Mutations in a minibinder against restriction endonuclease subunit S

The target is restriction endonuclease subunit S from Ureaplasma parvum.

Target sequence: MTFSIGSIMSIYKLYELVNIYKGSNLITKKYIEQNEGIYPVISSKTTENGVYGFINTYDYEKDKITMSSDGENAGTTFWQEKNFSLTNHALVFIMNKLIKYNYKYLFLTLKKHESKIKELIISGSTRPSVSLSLLKSINIKLPSIEEQNAIIDIIEQVITCSIFYY

Starting binder sequence: MSELELLRKALEAAKKFKEENPEASGEVYVYLNKDGEPVVSKDPPDDGDTELYRIKAASSSELLAQIIAKGLPTEIV

Here is the predicted structure of the unmutated complex.
């Protein structure tokens, strides 16, 4: 199935779309055990949407893109539906609003091209890690904001399950 | 039929397939029938139908994700 809606595409460096922050080195396994609660802590896991545990505070509001920063599955991208915190083994992408675009569309773009992005940004064969400089410099080609919004609206009208946000 | 309408109908067909086959795994056909309507099925298309994709999915949720990905007009460079 080939969809082609409007042919005007623009190219952006990822750093033009988001600011990227590494999580806290204060949120250790011991910290989590001592501060249990309901808010997910996101780390380098590839399963359970990156969730490593739950604590009683949160550093970020829901509806954000996160990425595992190191380990076997470095570069794996997730959508966080709940307020959350990150360990220093995860990244969060915060919309910087310099360019008008749809943030959910960006998530789907990153997820669609996840394998290619990993090839571009991951270094180290034994302990793979994301290069922040390479990640920030990847080129993202997006259609118009109107086309982005129209596509997201259709997806959200039809799909109500977590598969869209996994 | 517009490309947005085609995307909507393909997603609706995939959602219906998932609802009818919640534990389905393996190969699934995505095609246009004689009326140009998207269909998602474990059965291959008939003569006169136009096959679009064959998708191997471990779950119905993975099937929906792959259909969304195939329909998303975006690239990295």
């Amino acid at each position: 199935m080939t969809f082609s809606i409007g042919s005007i595409m623009s190219i952006y460096k990822l750093y033009e779309l988001v600011n990227i922050y590494k999580g806290s080195n204060l949120i250790t396994k011991k910290y989590i055990e001592q501060n249990e609660g309901i808010y997910p802590v996101i780390s380098s896991k590839t399963t359970e949407n990156g969730v490593y545990g739950f604590i009683n505070t949160y550093d970020y509001e829901k509806d954000k893109i996160t990425m595992s920063s190191d380990g076997e599955n470095a570069g794996t991208t997730f959508w966080q539906e709940k307020n959350f915190s990150l360990t220093n083994h995860a990244l969060v992408f915060i919309m910087n609003k310099l360019i008008k675009y749809n943030y959910k569309y960006l998530f789907l773009t990153l997820k669609k091209h996840e394998s290619k992005i990993k090839e571009l940004i991951i270094s180290g064969s034994t302990r793979p890690s994301v290069s922040l400089s390479l990640l920030k410099s990847i080129n993202i080609k997006l259609p118009s904001i109107e086309e982005q919004n129209a596509i997201i609206d259709i997806i959200e009208q039809v799909i109500t399950c977590s598969i869209f946000y996994y | 039929m517009s490309e947005l309408e085609l995307l909507r109908k393909a997603l609706e067909a995939a959602k219906k397939f998932k609802e009818e086959n919640p534990e389905a795994s393996g190969e699934v056909y995505v095609y246009l029938n004689k009326d140009g309507e998207p269909v998602v099925s474990k059965d291959p298309p008939d003569d006169g139908d136009t096959e679009l994709y064959r998708i191997k999915a471990a779950s119905s949720s993975e099937l929906l994700a792959q259909i969304i990905a195939k329909g998303l007009p975006t690239e990295i460079v």

All structures and effects described here come from computational predictions of the binding interface, not from measurements.

1. The mutant combining p.Leu6Val and p.Leu64Ala underperforms the starting design in silico. In the binder's first helix, Val6 loses leucine's contact with target Phe3. In its second helix, Ala64 keeps target Ile159 but no longer reaches Ile163. Shortening these side chains probably leaves hydrophobic surface uncovered, and the starting design remains the running best.

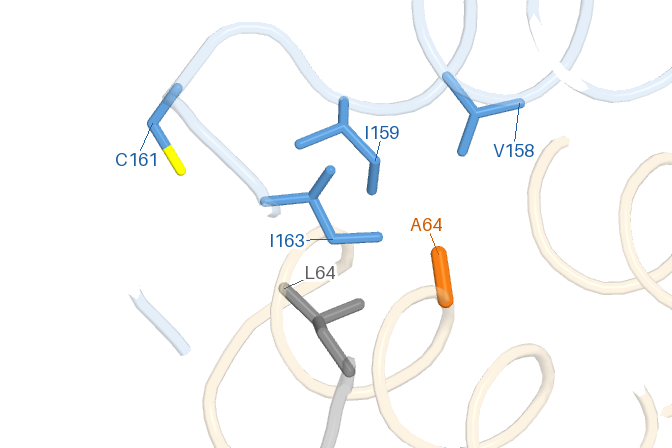
Close-up of p.Leu64Ala with target Val158, Ile159 and Ile163, showing the old side chain in gray, the new one in orange and target residues in blue. Here and below, any dashes link polar atoms that lie close in one sampled model; the text goes by what most predictions agree on, which may be fewer bonds.

2. With p.Ala65Phe, predicted affinity increases sharply. Alanine at this second-helix position touches only target Tyr166, whereas phenylalanine also reaches Leu108, Lys111 and Ile163. The ring appears to fill vacant space among nonpolar side chains and the hydrocarbon stem of the lysine. This mutant becomes the running best.

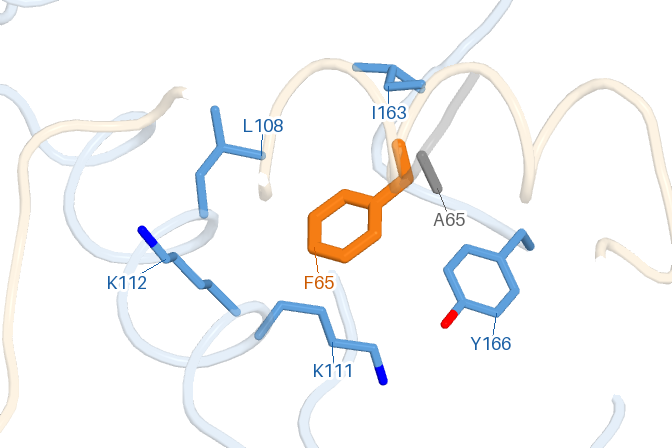
p.Ala65Phe with target Leu108, Lys111, Ile163 and Tyr166.

3. Together, p.Leu11Phe and p.Glu75Pro have a strongly negative predicted effect. No reliable binding arrangement emerges. Binder Leu11 normally rests against target Ile155 and Val158, where a ring might be too bulky. Glu75, in the binder's last strand, forms a backbone hydrogen bond with target Lys141, which proline could disrupt because it lacks an amide hydrogen.

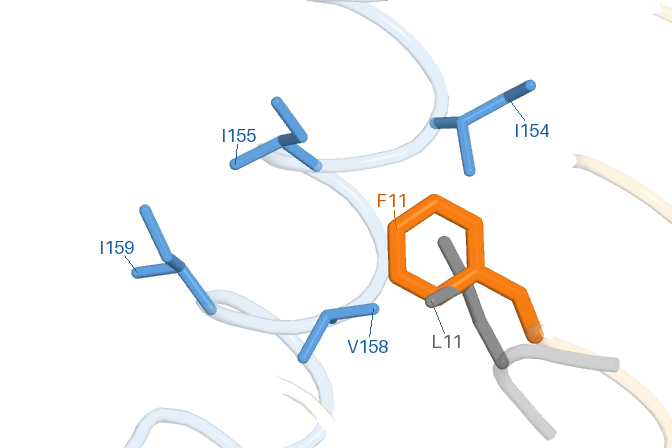
p.Leu11Phe with target Ile154, Ile155, Val158 and Ile159.

4. The mutant carrying p.Glu62Leu and p.Glu75Arg is far inferior by the score. Its placement on the target is uncertain. In the running best, binder Glu62 touches target Tyr166 and Glu75 lies against target Lys141. Arginine could repel that lysine, although the two mutations cannot be judged separately.

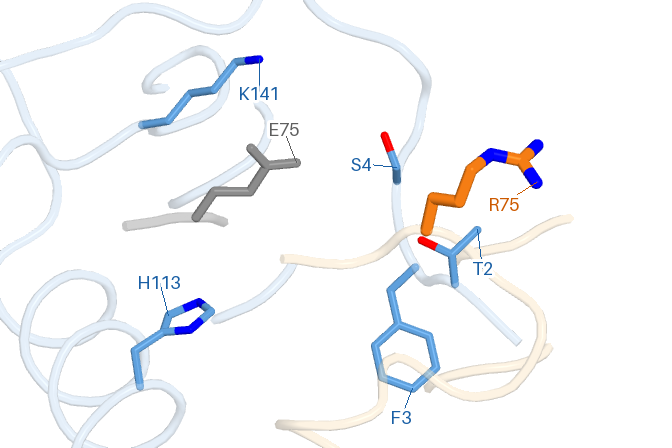
p.Glu75Arg, laid onto the earlier design's pose, with target His113 and Lys141.

5. Predicted affinity decreases steeply with p.Leu7Tyr and p.Glu75Met. In the first helix, Tyr7 retains target Ile154 but loses leucine's contacts with Phe3 and Ile151, perhaps because its hydroxyl suits this nonpolar patch poorly. Met75 keeps both the backbone bond and the packing with target Lys141, but offers no complementary charge.

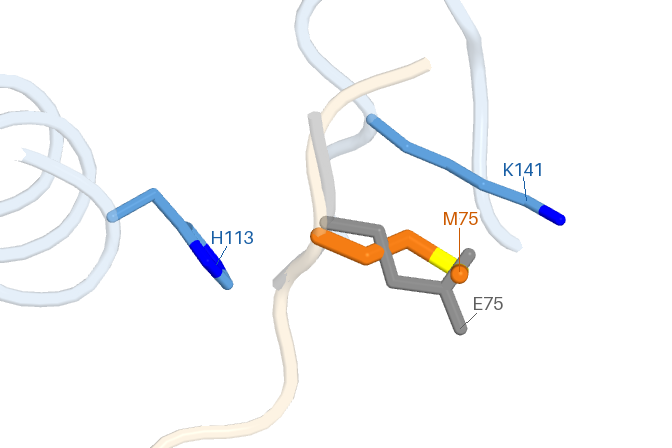
p.Glu75Met with target His113 and Lys141.

6. Combining p.Leu7Ala with p.Lys15Ile gives a mutant that underperforms badly in silico. The complex cannot be modelled with confidence. Alanine is probably too short to replace binder Leu7 against target Phe3, Ile151 and Ile154. An isoleucine side chain also cannot supply the hydrogen bond from binder Lys15 to the backbone of target Val158.

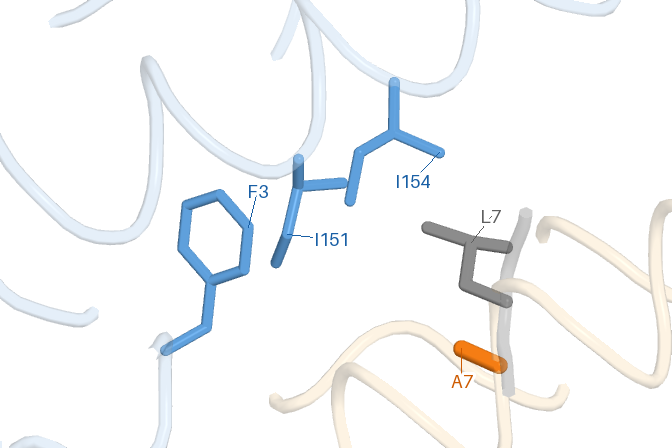
p.Leu7Ala with target Phe3, Ile151 and Ile154.

7. For p.Arg8His with p.Leu72Phe, the predicted effect is strongly negative. Binder His8 still touches target Ile154 but lacks arginine's hydrogen bond to Gln157. In the loop before the last strand, Phe72 keeps target Tyr105, Leu108 and the backbone bond to Lys112, while trading packing against Lys112 for Ile151. Binder Leu7 also loses target Phe3 and Ile154, suggesting that the first helix sits less snugly.

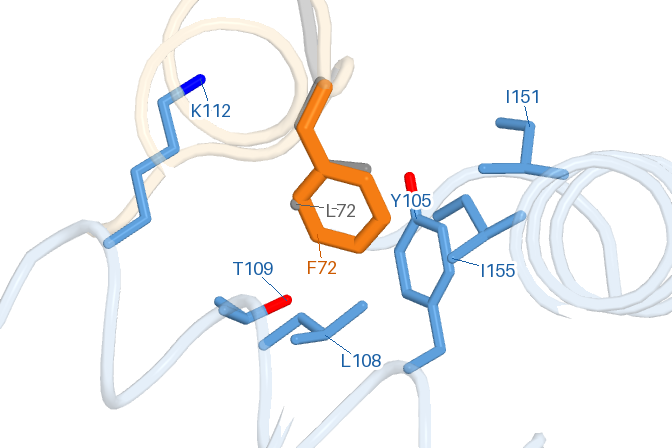
p.Leu72Phe with target Tyr105, Leu108, Lys112 and Ile151.

8. The mutant with p.Leu7Phe and p.Thr74Ser is superior by the score. Binder Phe7 keeps target Phe3, Ile151 and Ile154 and adds Ile155, consistent with a patch that accepts a larger, wholly nonpolar side chain. In the loop, Ser74 keeps the hydrogen bond to target Thr109 and gains a side-chain bond to His113, while losing threonine's bond to the Lys141 backbone. Either mutation could account for the gain, and both enter the running best.

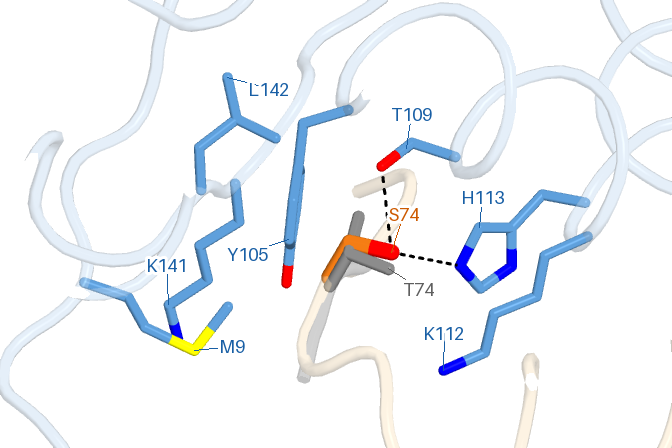
p.Thr74Ser with target Thr109, His113 and Lys141.

9. With p.Leu4Tyr and p.Ile67Glu, predicted affinity decreases greatly. The prediction yields no dependable complex. Binder Leu4 normally lies against target Ile5 and Ile154, while Ile67 only grazes target Phe3. A bulky polar ring or a new charge could be unwelcome in these nonpolar surroundings.

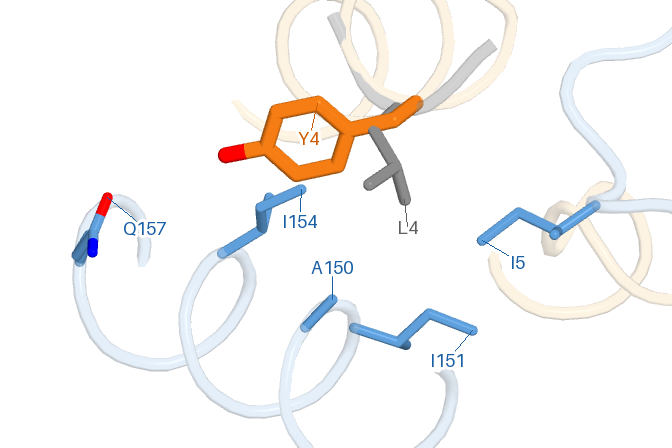
p.Leu4Tyr, laid onto the earlier design's pose, with target Ile5, Ala150 and Ile154.

10. The predicted effect of p.Ala69Leu is roughly neutral. At the end of the second helix, leucine keeps alanine's packing and backbone bond with target Lys112 and adds Leu108 and Lys111. However, binder Phe65 exchanges target Lys112 for Leu108, and binder Lys70 loses target Phe3. The extra bulk seems mainly to redistribute contacts, and Ala69 is retained.

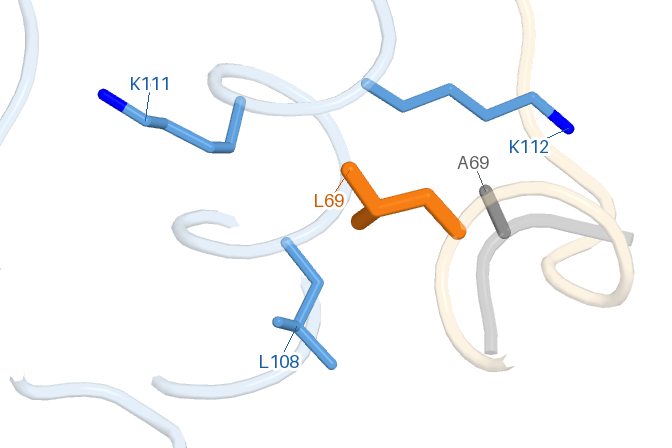
p.Ala69Leu with target Leu108, Lys111 and Lys112.

11. The pair p.Lys15Gly and p.Leu64Thr is inferior by the score. Binder Gly15 loses both the hydrogen bond and the packing with target Val158, and glycine may also loosen the helix. Thr64 touches target Ile163 in place of Ile159. As in mutant 1, a shorter residue at position 64 accompanies a decline, though again alongside another mutation.

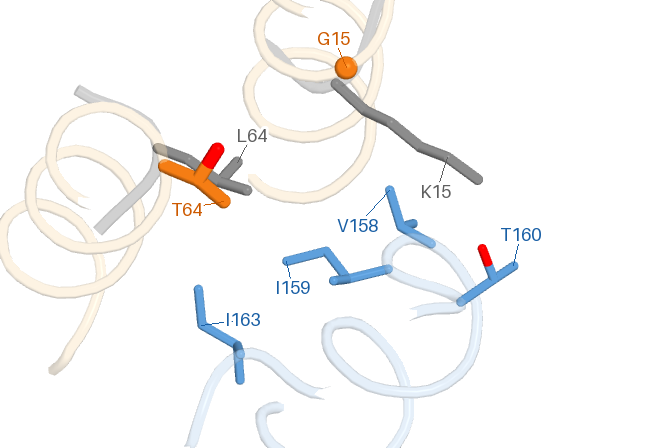
p.Leu64Thr and p.Lys15Gly with target Val158, Ile159 and Ile163.

12. With p.Glu75Asp, predicted affinity is essentially unchanged. Aspartate preserves the backbone bond and packing with target Lys141 but loses the salt bridge that glutamate makes in the running best. That bridge therefore appears dispensable, although a nearby negative charge may still help. Glu75 stays.

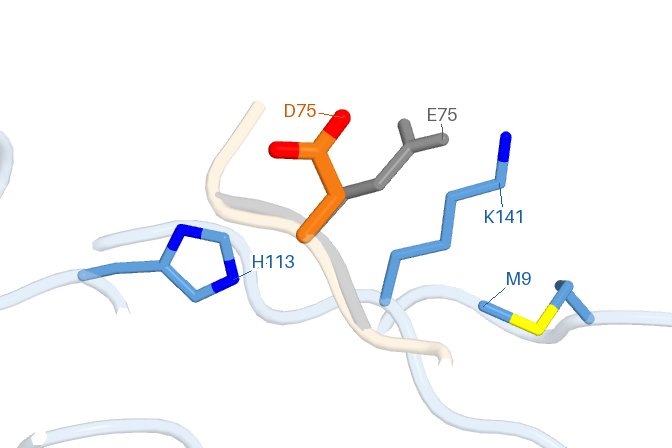
p.Glu75Asp with target His113 and Lys141.

13. The mutant bearing p.Pro73Val and p.Ile76Arg underperforms in silico. In the loop, Val73 keeps the backbone bond to target Tyr105 but exchanges Ile151 for Met9 and Pro143. In the last strand, Arg76 gives up isoleucine's contacts with target His113, Lys116, Ile117 and Ile140 and merely brushes Lys141. Binder Ser74 also loses target Thr109, suggesting that this whole segment is less well seated.

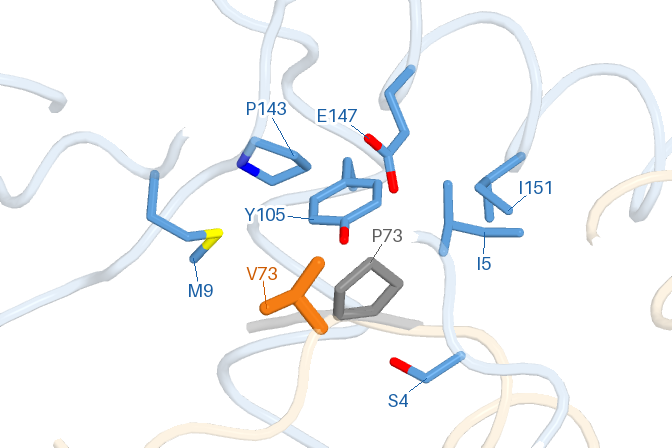
p.Pro73Val with target Met9, Tyr105, Pro143 and Ile151.

14. For p.Glu3Pro with p.Val77Leu, the predicted effect is positive. Binder Glu3 makes only glancing contact, whereas Pro3 rests on target Phe3 and Ser4, and proline is generally well tolerated at the start of a helix. At the binder's C-terminus, Leu77 keeps the backbone pairing with target Asn139 and packs against Ile11 instead of Lys141. Better nonpolar contact at either end could explain the gain, and both mutations join the running best.

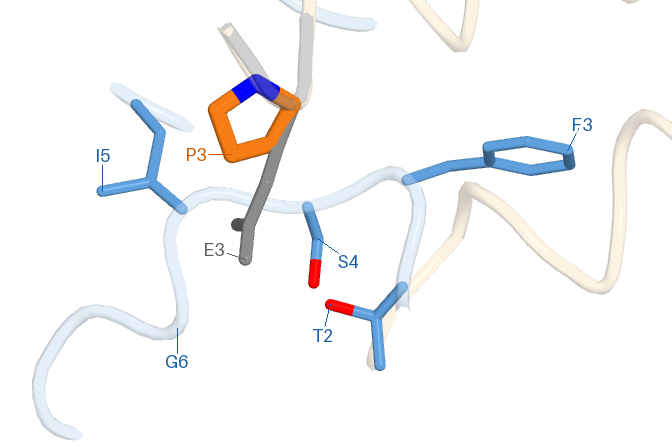
p.Glu3Pro with target Phe3, Ser4 and Ile5.

15. Predicted affinity decreases with p.Pro3Leu and p.Ser61Gly. Binder Leu3 keeps target Ser4 but trades Phe3 for Ile5, which binder Leu4 no longer touches. Gly61 loses serine's marginal contact with target Tyr166. These small shifts do not clearly explain the decline, although glycine may destabilize the second helix.

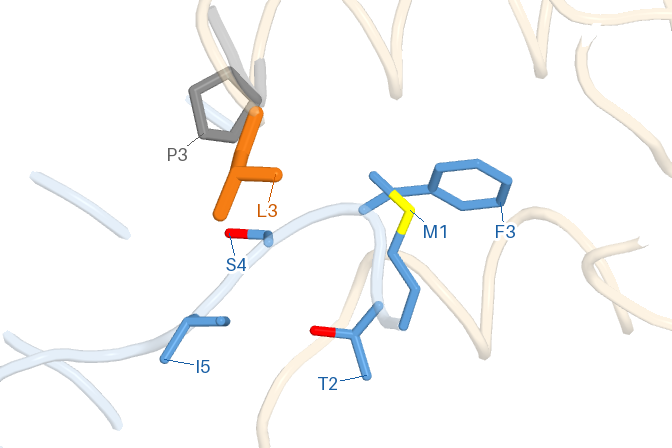
p.Pro3Leu with target Phe3, Ser4 and Ile5.

16. The mutant combining p.Glu75Met and p.Ile76Arg is far inferior by the score. Binder Met75 loses the backbone pairing with target Lys141 and contacts His113 and Ile140 instead. Arg76 again leaves the site occupied by isoleucine, and binder Pro73 loses its backbone bond to target Tyr105. A positive charge probably suits the partly nonpolar site beside target Lys116 poorly, which may displace the strand.

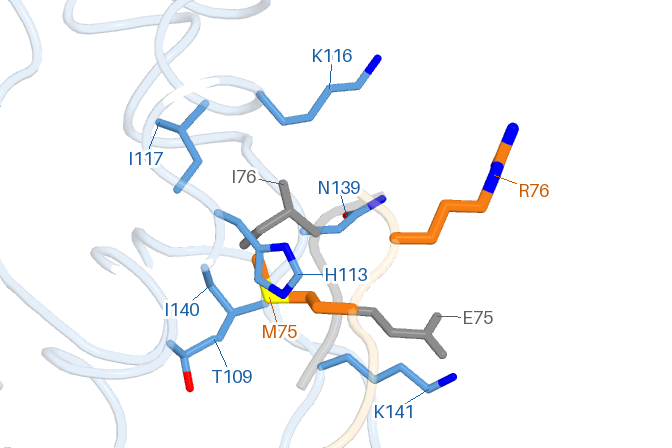
p.Glu75Met and p.Ile76Arg with target His113, Lys116, Ile117, Ile140 and Lys141.

The overall best design is mutant 14, which carries p.Glu3Pro, p.Leu7Phe, p.Ala65Phe, p.Thr74Ser and p.Val77Leu. It far outperforms the starting design in silico, and its interface is predicted with confidence.

Final binder sequence: MSPLELFRKALEAAKKFKEENPEASGEVYVYLNKDGEPVVSKDPPDDGDTELYRIKAASSSELLFQIIAKGLPSEIL

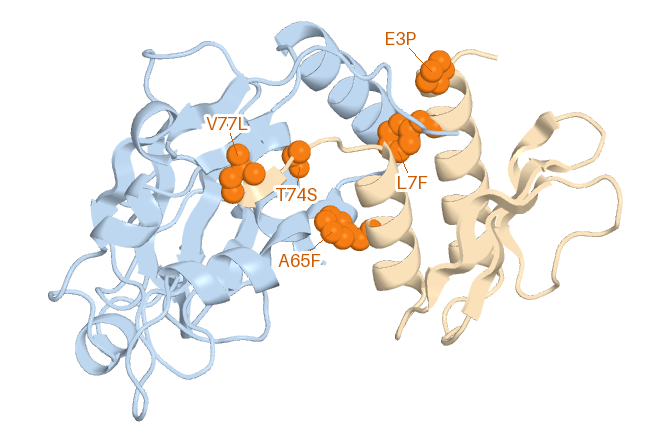
The whole final complex, with the target in pale blue, the binder in pale orange and side chains that differ from the start as orange spheres.

For this target, the predictions favor hydrophobic packing from two binder helices, supported by a loop and a short paired strand. The clearest preference is for phenylalanine over alanine at binder position 65, against target Lys111, Lys112 and Tyr166. Most other preferences are inferred from paired mutations and are less certain. In the helices, the models favor nonpolar Pro3, Leu4, Leu6, Phe7, Leu11 and Leu64 over the surface formed by target Phe3, Ile5, Ile154, Ile155, Val158 and Ile159. Long polar side chains at binder positions 8 and 15 supply hydrogen bonds to target Gln157 and the Val158 backbone.

In the loop, the predictions favor binder Leu72 and Pro73 against target Tyr105, followed by a small hydroxyl residue at 74 for target Thr109 and His113. The strand does best with an acidic residue at 75, aliphatic residues at 76 and 77, and intact backbone pairing with target Asn139 and Lys141. Extra bulk at binder position 69 brings no predicted benefit. The predictions argue against shortening the hydrophobic helix residues, placing tyrosine at 4 or 7, introducing proline or methionine at 75, or putting arginine at 75 or 76.